The target is an archaeal HIT domain-containing protein.

Target sequence: MSDDCVFCKIVKGEIPAEVFLANDEFIVILDANPKVEGHMLVIPKEHYDNFMDLPSGMYEKFLSTAKDAIEKLGVKDFNLIVNNGKDAGQVVGHLHLHILPRKDGDGFEIGA

Starting minibinder: HKRRATEAELRALVRQIAEHGGSTEVLIMLAELRGATPGDLEAVLSRLIELGEAELARPGLSRRSKANLRDALRNMRKFRAWLRRKREAAAR

Co-folded model of the target and the binder:
């Protein structure tokens, strides 16, 4: 799967992405097709298919990486969304968390 | 084993972009090209840009399809510029 995975290739530097921050376990990138201004993705560097596959010791690091990105963005209102599985709208089969900064009148509806 | 994008696949992607939008599908296609060098990916993007520009120029295209293509063309040009910088950095 890693040879065909777009997020694995982004982590390897083989596919373009705008990197916002990174640590040893995760990379945070700008979404290529943002739903709102500042839409980011938190992505584990190692390939895990979905939320349930993350090693038990890494869930805290997953969320703290999102927190670090939010602090760097300087936003107060946001959604954190994991689309888990095809029926929940997961298109890329590599775990990723959406950070969606929110502003009044931004026009975004969850689930759209 | 090296995989290449066919002309038919590229034309289908451009049609999909016009109808539905999306720059993520471009990146997914690039990732599926096993063994492709930055130069190979740059060439695929150049062909996609040519096809997208040709599609944008077609008479009768809806306002939404034009917007979708313009948005995707902007992103594809950014992706190509990134690959060029990566290729140039690797040559140093």
């Amino acid at each position: 799967m890693s040879d065909d995975c777009v997020f694995c290739k982004i982590v390897k530097g083989e596919i373009p992405a705008e990197v916002f921050l990174a640590n040893d376990e995760f990379i945070v990138i700008l979404d290529a097709n943002p739903k709102v201004e500042g839409h980011m993705l938190v992505i584990p560097k190692e390939h895990y298919d979905n939320f349930m596959d993350l090693p038990s010791g890494m869930y805290e690091k997953f969320l703290s990486t999102a927190k670090d990105a939010i602090e760097k963005l300087g936003v107060k209102d946001f959604n954190l969304i994991v689309n888990n599985g095809k029926d929940a709208g997961q298109v890329v089969g590599h775990l990723h968390l959406h950070i969606l900064p929110r502003k009044d009148g931004d026009g975004f509806e969850i689930g759209a | 084993h090296k995989r290449r994008a066919t002309e038919a696949e590229l034309r289908a992607l451009v049609r999909q972009i016009a109808e539905h939008g999306g720059s993520t599908e471009v990146l997914i296609m690039l990732a599926e090209l096993r063994g492709a060098t930055p130069g190979d990916l740059e060439a695929v993007l150049s062909r996609l840009i040519e096809l997208g520009e040709a599609e944008l120029a077609r008479p009768g295209l809806s306002r939404r399809s034009k917007a979708n293509l313009r948005d995707a063309l902007r992103n594809m040009r950014k992706f190509r510029a990134w690959l060029r910088r990566k290729r140039e950095a690797a040559a140093r």

All structures and binding effects described here were predicted by computation, not measured in a laboratory.

## Mutant 1: T24W

T24, in the binder's second helix, only grazed target N33. With tryptophan there, predicted affinity increased greatly, and this mutant became the template. W24 lay against target V6, F7, I10, I29, D31, A32 and L41 and hydrogen-bonded to D31. The indole probably filled a largely hydrophobic pocket beyond threonine's reach.

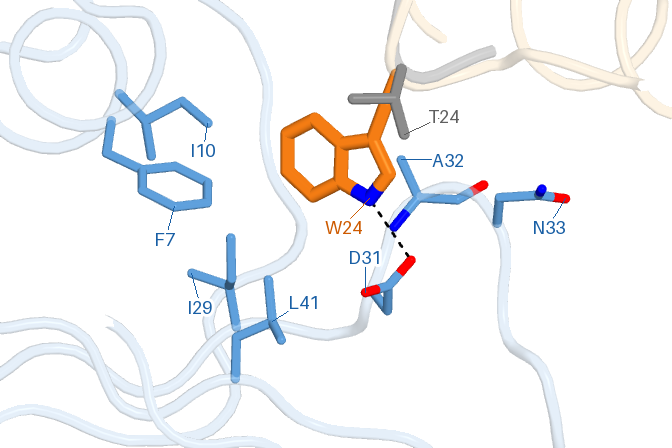
T24W near target F7, I10, I29, D31, A32, N33 and L41, with the old side chain gray, the new one orange and target residues blue. In every panel, a dashed line is a polar contact in that particular model; some don't hold up in repeat predictions, and the text doesn't count them.

## Mutant 2: D71H

D71, in the binder's fourth helix, made marginal contact with target N33. Histidine was strongly disfavored by the calculation. No reliable binding pose emerged, so the contacts offered no explanation.

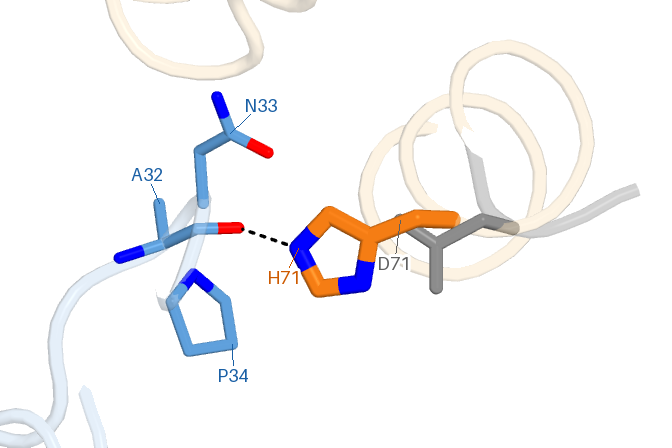
D71H beside target A32, N33 and P34.

## Mutant 3: R34M/L41M

Binder loop residue R34 formed a salt bridge with target D4, while binder L41, in the third helix, brushed target E14 and I15. The double mutant was predicted to bind far worse and could not be placed with confidence. Methionine cannot form the salt bridge, but neither replacement could be blamed individually.

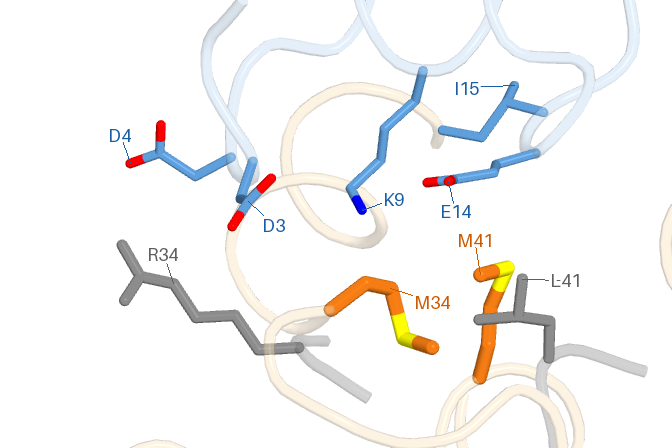
R34M/L41M with target D3, D4, K9, E14 and I15.

## Mutant 4: W82L

W82, in the binder's fourth helix, covered the target loop from G13 to P16. Leucine brought a large predicted loss. L82 contacted target P16, A17 and E18 instead, and binder L83 reached P16, while W24 lost target I29 and L27 lost P16. The smaller side chain apparently could not span the loop, letting the binder shift.

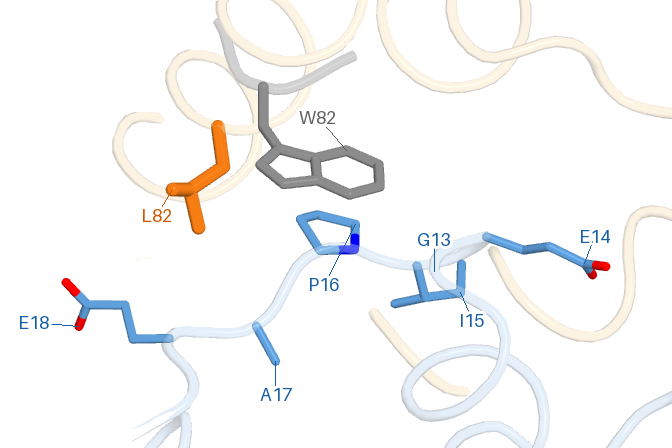
W82L along the target loop from G13 to E18.

## Mutant 5: L41K

Binder L41 sat at the interface rim, in faint contact with target E14 and I15. Predicted affinity decreased sharply with lysine. Its positive charge lay close to target K9, suggesting repulsion. Binder A31 now leaned against K9 but lost its backbone hydrogen bond to it, and W24 lost target V6.

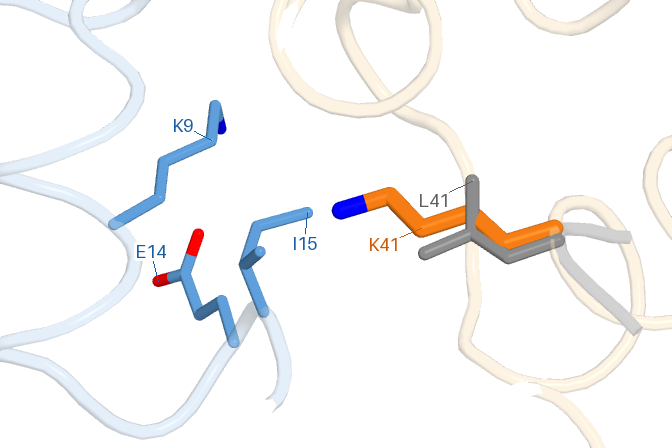
L41K near target K9, E14 and I15.

## Mutant 6: L30F

L30, in the binder's second helix, just reached target I15. The phenylalanine mutant underperformed badly in silico. F30 found no consistent partner on the target, and although binder A31 gained contact with target K9, L27 lost both I15 and P16. The ring may have disturbed the packing that positioned L27.

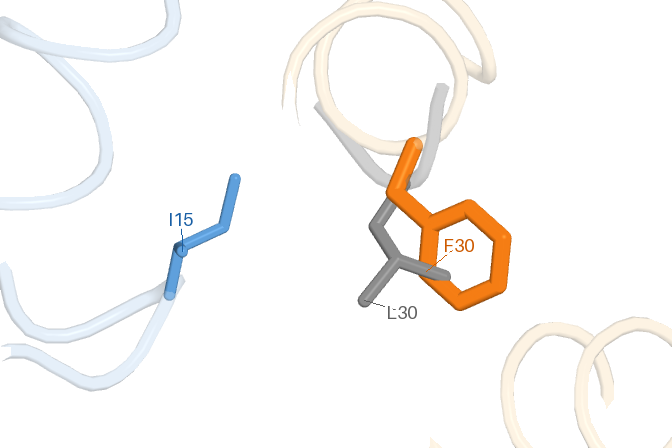
L30F beside target I15.

## Mutant 7: L27K

L27, in the binder's second helix, rested on target I15 and P16. Lysine was predicted to bind worse. K27 kept I15 and hydrogen-bonded to the P16 backbone, while binder R34 gained packing with target D4, and F79 with I15. These additions probably did not repay the cost of putting a charge on a hydrophobic patch.

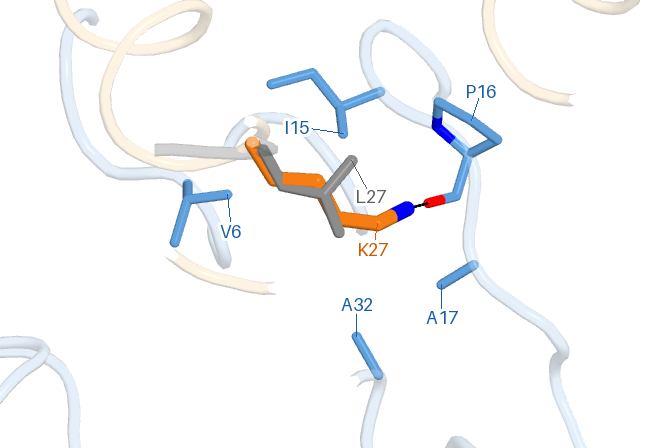
L27K among target V6, I15, P16, A17 and A32.

## Mutant 8: K86E

K86, in the binder's fourth helix, hydrogen-bonded to the backbone of target G13. Reversing its charge caused a large predicted loss and left the pose uncertain. Repulsion from the neighboring target E14 was a plausible cause, though no dependable structure supported it.

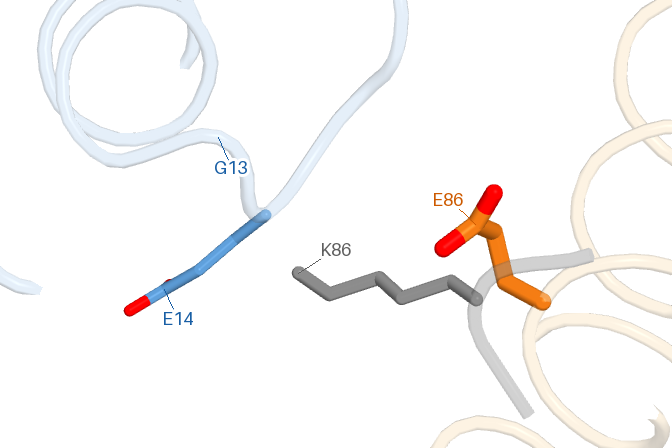
K86E near target G13 and E14.

## Mutant 9: F79W

F79, in the binder's fourth helix, lay against target P16. Tryptophan was favored by the calculation and joined W24 in the template. W79 kept P16 and added target A32, and binder A31 picked up target I15. The larger ring seemed to bridge the two target loops.

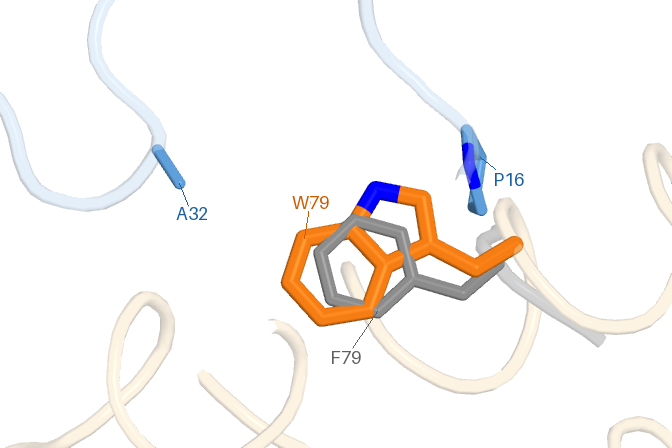
F79W with target P16 and A32.

## Mutant 10: L83F

L83, in the binder's fourth helix, had no persistent contact with the target. With phenylalanine, the design was predicted to bind much worse. Its placement on the target was unreliable, leaving the cause unresolved.

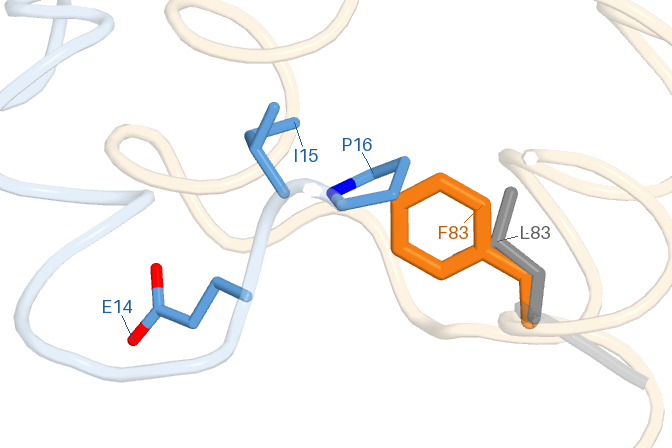
L83F laid onto the earlier design's pose, near target E14, I15 and P16.

## Mutant 11: L27A

Binder L27 covered target I15 and P16. Trimming it to alanine decreased predicted affinity steeply, and no convincing pose remained. A methyl group was presumably too short to cover this hydrophobic patch.

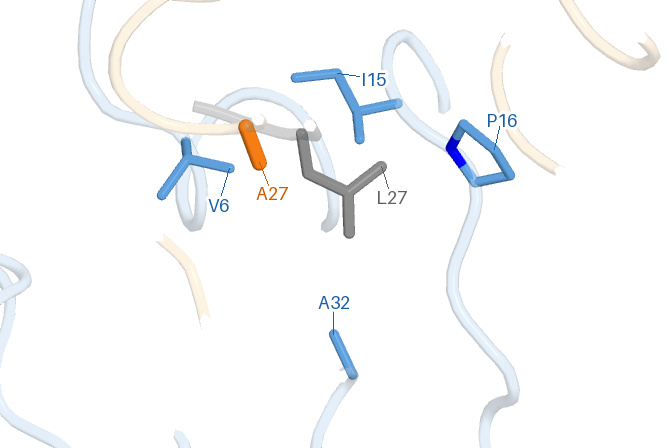
L27A with target V6, I15, P16 and A32.

## Mutant 12: L30I

Binder L30 had only a glancing contact with target I15. Its isomer isoleucine underperformed in silico. I30 did settle against I15, but binder L27 lost target P16 and A31 lost I15. As with phenylalanine, a change of shape here seemed to unsettle neighboring contacts.

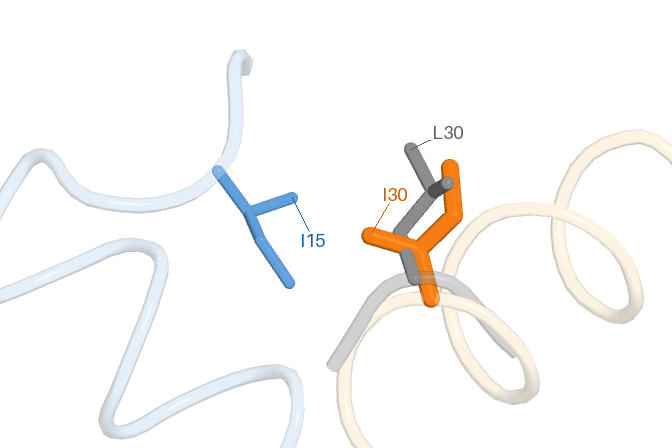
L30I next to target I15.

## Mutant 13: K86A

Binder K86 donated a hydrogen bond to the backbone of target G13. Alanine left predicted affinity essentially unchanged, and the template was kept. A86 made no lasting target contact, while binder L27 lost target P16 and A31 lost I15. The hydrogen bond thus appeared dispensable, suggesting that the K86E penalty came from adding a negative charge.

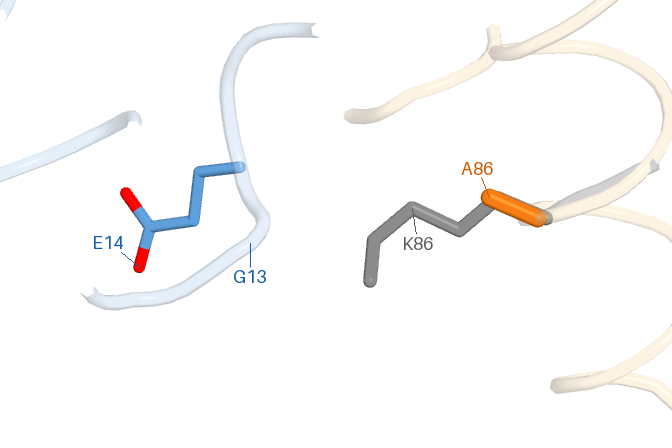
K86A beside target G13 and E14.

## Mutant 14: R34K/L83F

Binder R34 had paired with target D4, and binder L83 had no regular partner on the target. Together the replacements gave a predicted gain, and both entered the template. K34 held no stable target contact, whereas F83 lay on target I15 and P16. Binder L27 lost P16, and A31 lost I15.

L83F alone had been strongly disfavored, so the ring's new contacts were not a sufficient explanation. Releasing the salt bridge may have let the binder accommodate it, but R34K was never tried alone, and the gain could be credited only to the pair.

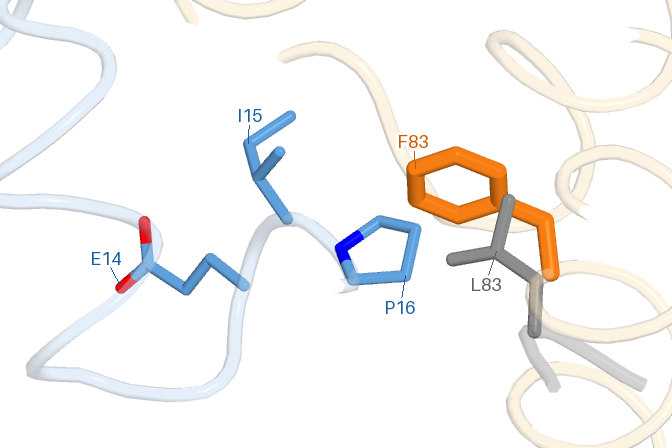
L83F with target E14, I15 and P16.

## Mutant 15: W82I

Binder W82 lay across target E14, I15 and P16. Isoleucine was heavily disfavored by the calculation. I82 retained only P16. Together with W82L, this suggested that the loop needed the indole's broad face and that hydrophobicity alone was insufficient.

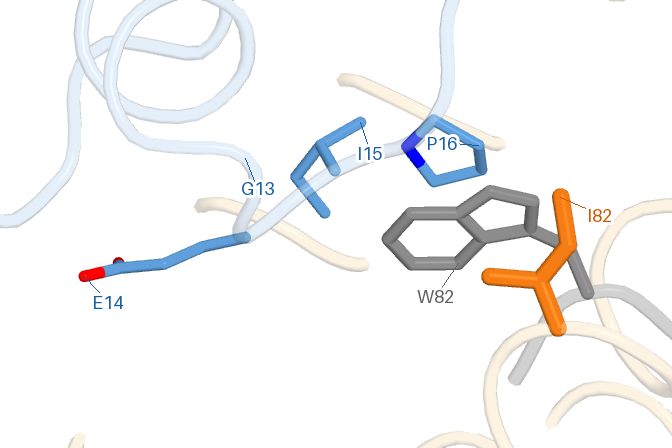
W82I against target G13, E14, I15 and P16.

## Mutant 16: F83L/K86R

Binder F83 contacted target I15 and P16, and K86 bonded to the target G13 backbone. With both replaced, predicted affinity decreased. R86 preserved the hydrogen bond, but L83 merely skimmed target E14. Binder L27 regained target P16, while I28 lost target V92. Removing the ring was a plausible cause, although the arginine's effect was not separated from it.

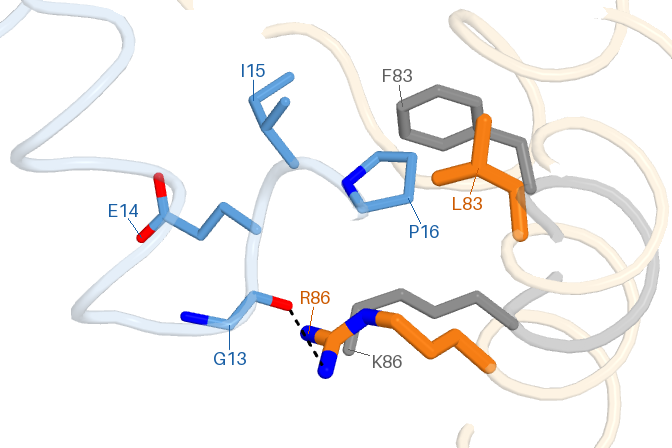
F83L/K86R near target G13, E14, I15 and P16.

## Mutant 17: L27F

In this template, binder L27 rested on target I15. Phenylalanine produced a large predicted loss. F27 reached target V6, I15 and P16, but binder I28 lost V6, and A31 exchanged its backbone hydrogen bond to target K9 for packing contact. The ring probably crowded its neighbors. With the lysine and alanine results, this pointed to a site suited to a medium-sized hydrophobic side chain.

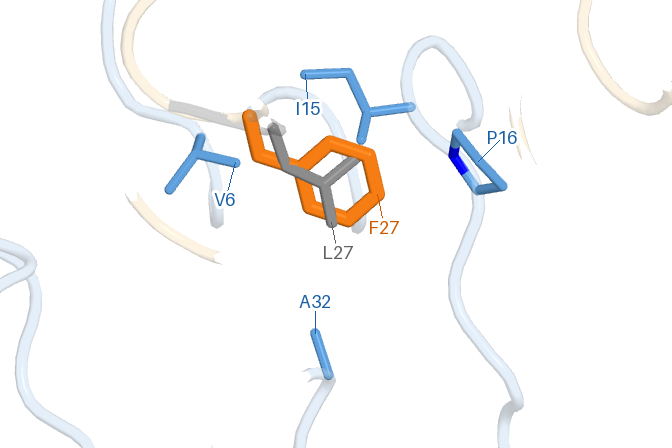
L27F among target V6, I15, P16 and A32.

## The final design and the target's preferences

The best design was mutant 14, carrying T24W/R34K/F79W/L83F. It had a confidently modelled interface and was predicted to bind far better than the starting minibinder.

Final sequence: HKRRATEAELRALVRQIAEHGGSWEVLIMLAELKGATPGDLEAVLSRLIELGEAELARPGLSRRSKANLRDALRNMRKWRAWFRRKREAAAR

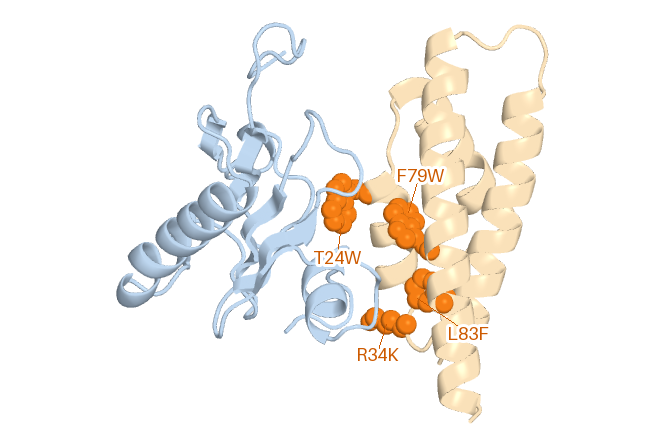
The final complex, with the target pale blue, the binder pale orange and side chains that differ from the start as orange spheres.

The predictions favored an interface carried by the binder's second and fourth helices. On the second, tryptophan at 24 gave the largest predicted gain, occupying the pocket of target F7, I10, I29, A32 and L41 and hydrogen-bonding to D31. Leucine was preferred at binder 27, over target I15, and at neighboring 30. Binder I28 contacted target V6 and V92, A31 met V6 and K9, and S23 met A32, though none of these binder positions was varied.

On the fourth helix, the calculation favored aromatic side chains around the target's E14–P16 loop: tryptophan at 79 and 82, and phenylalanine at 83, the last only in company with K34. The untested binder residues N75 and K78 supplied a hydrogen bond to the target A32 backbone and a salt bridge to E18. The bond from binder K86 to target G13 appeared optional, and the best design did without the salt bridge from position 34 to target D4.

The predictions argued against smaller aliphatic side chains at binder 82, against alanine, lysine or phenylalanine at 27, and against reshaping L30. They also disfavored histidine at 71, the R34M/L41M pair, a positive charge at 41 near target K9, and a negative charge at 86 near target E14. Above all, they favored covering the target's hydrophobic pocket and its I15–P16 patch with side chains that fit without displacing their neighbors.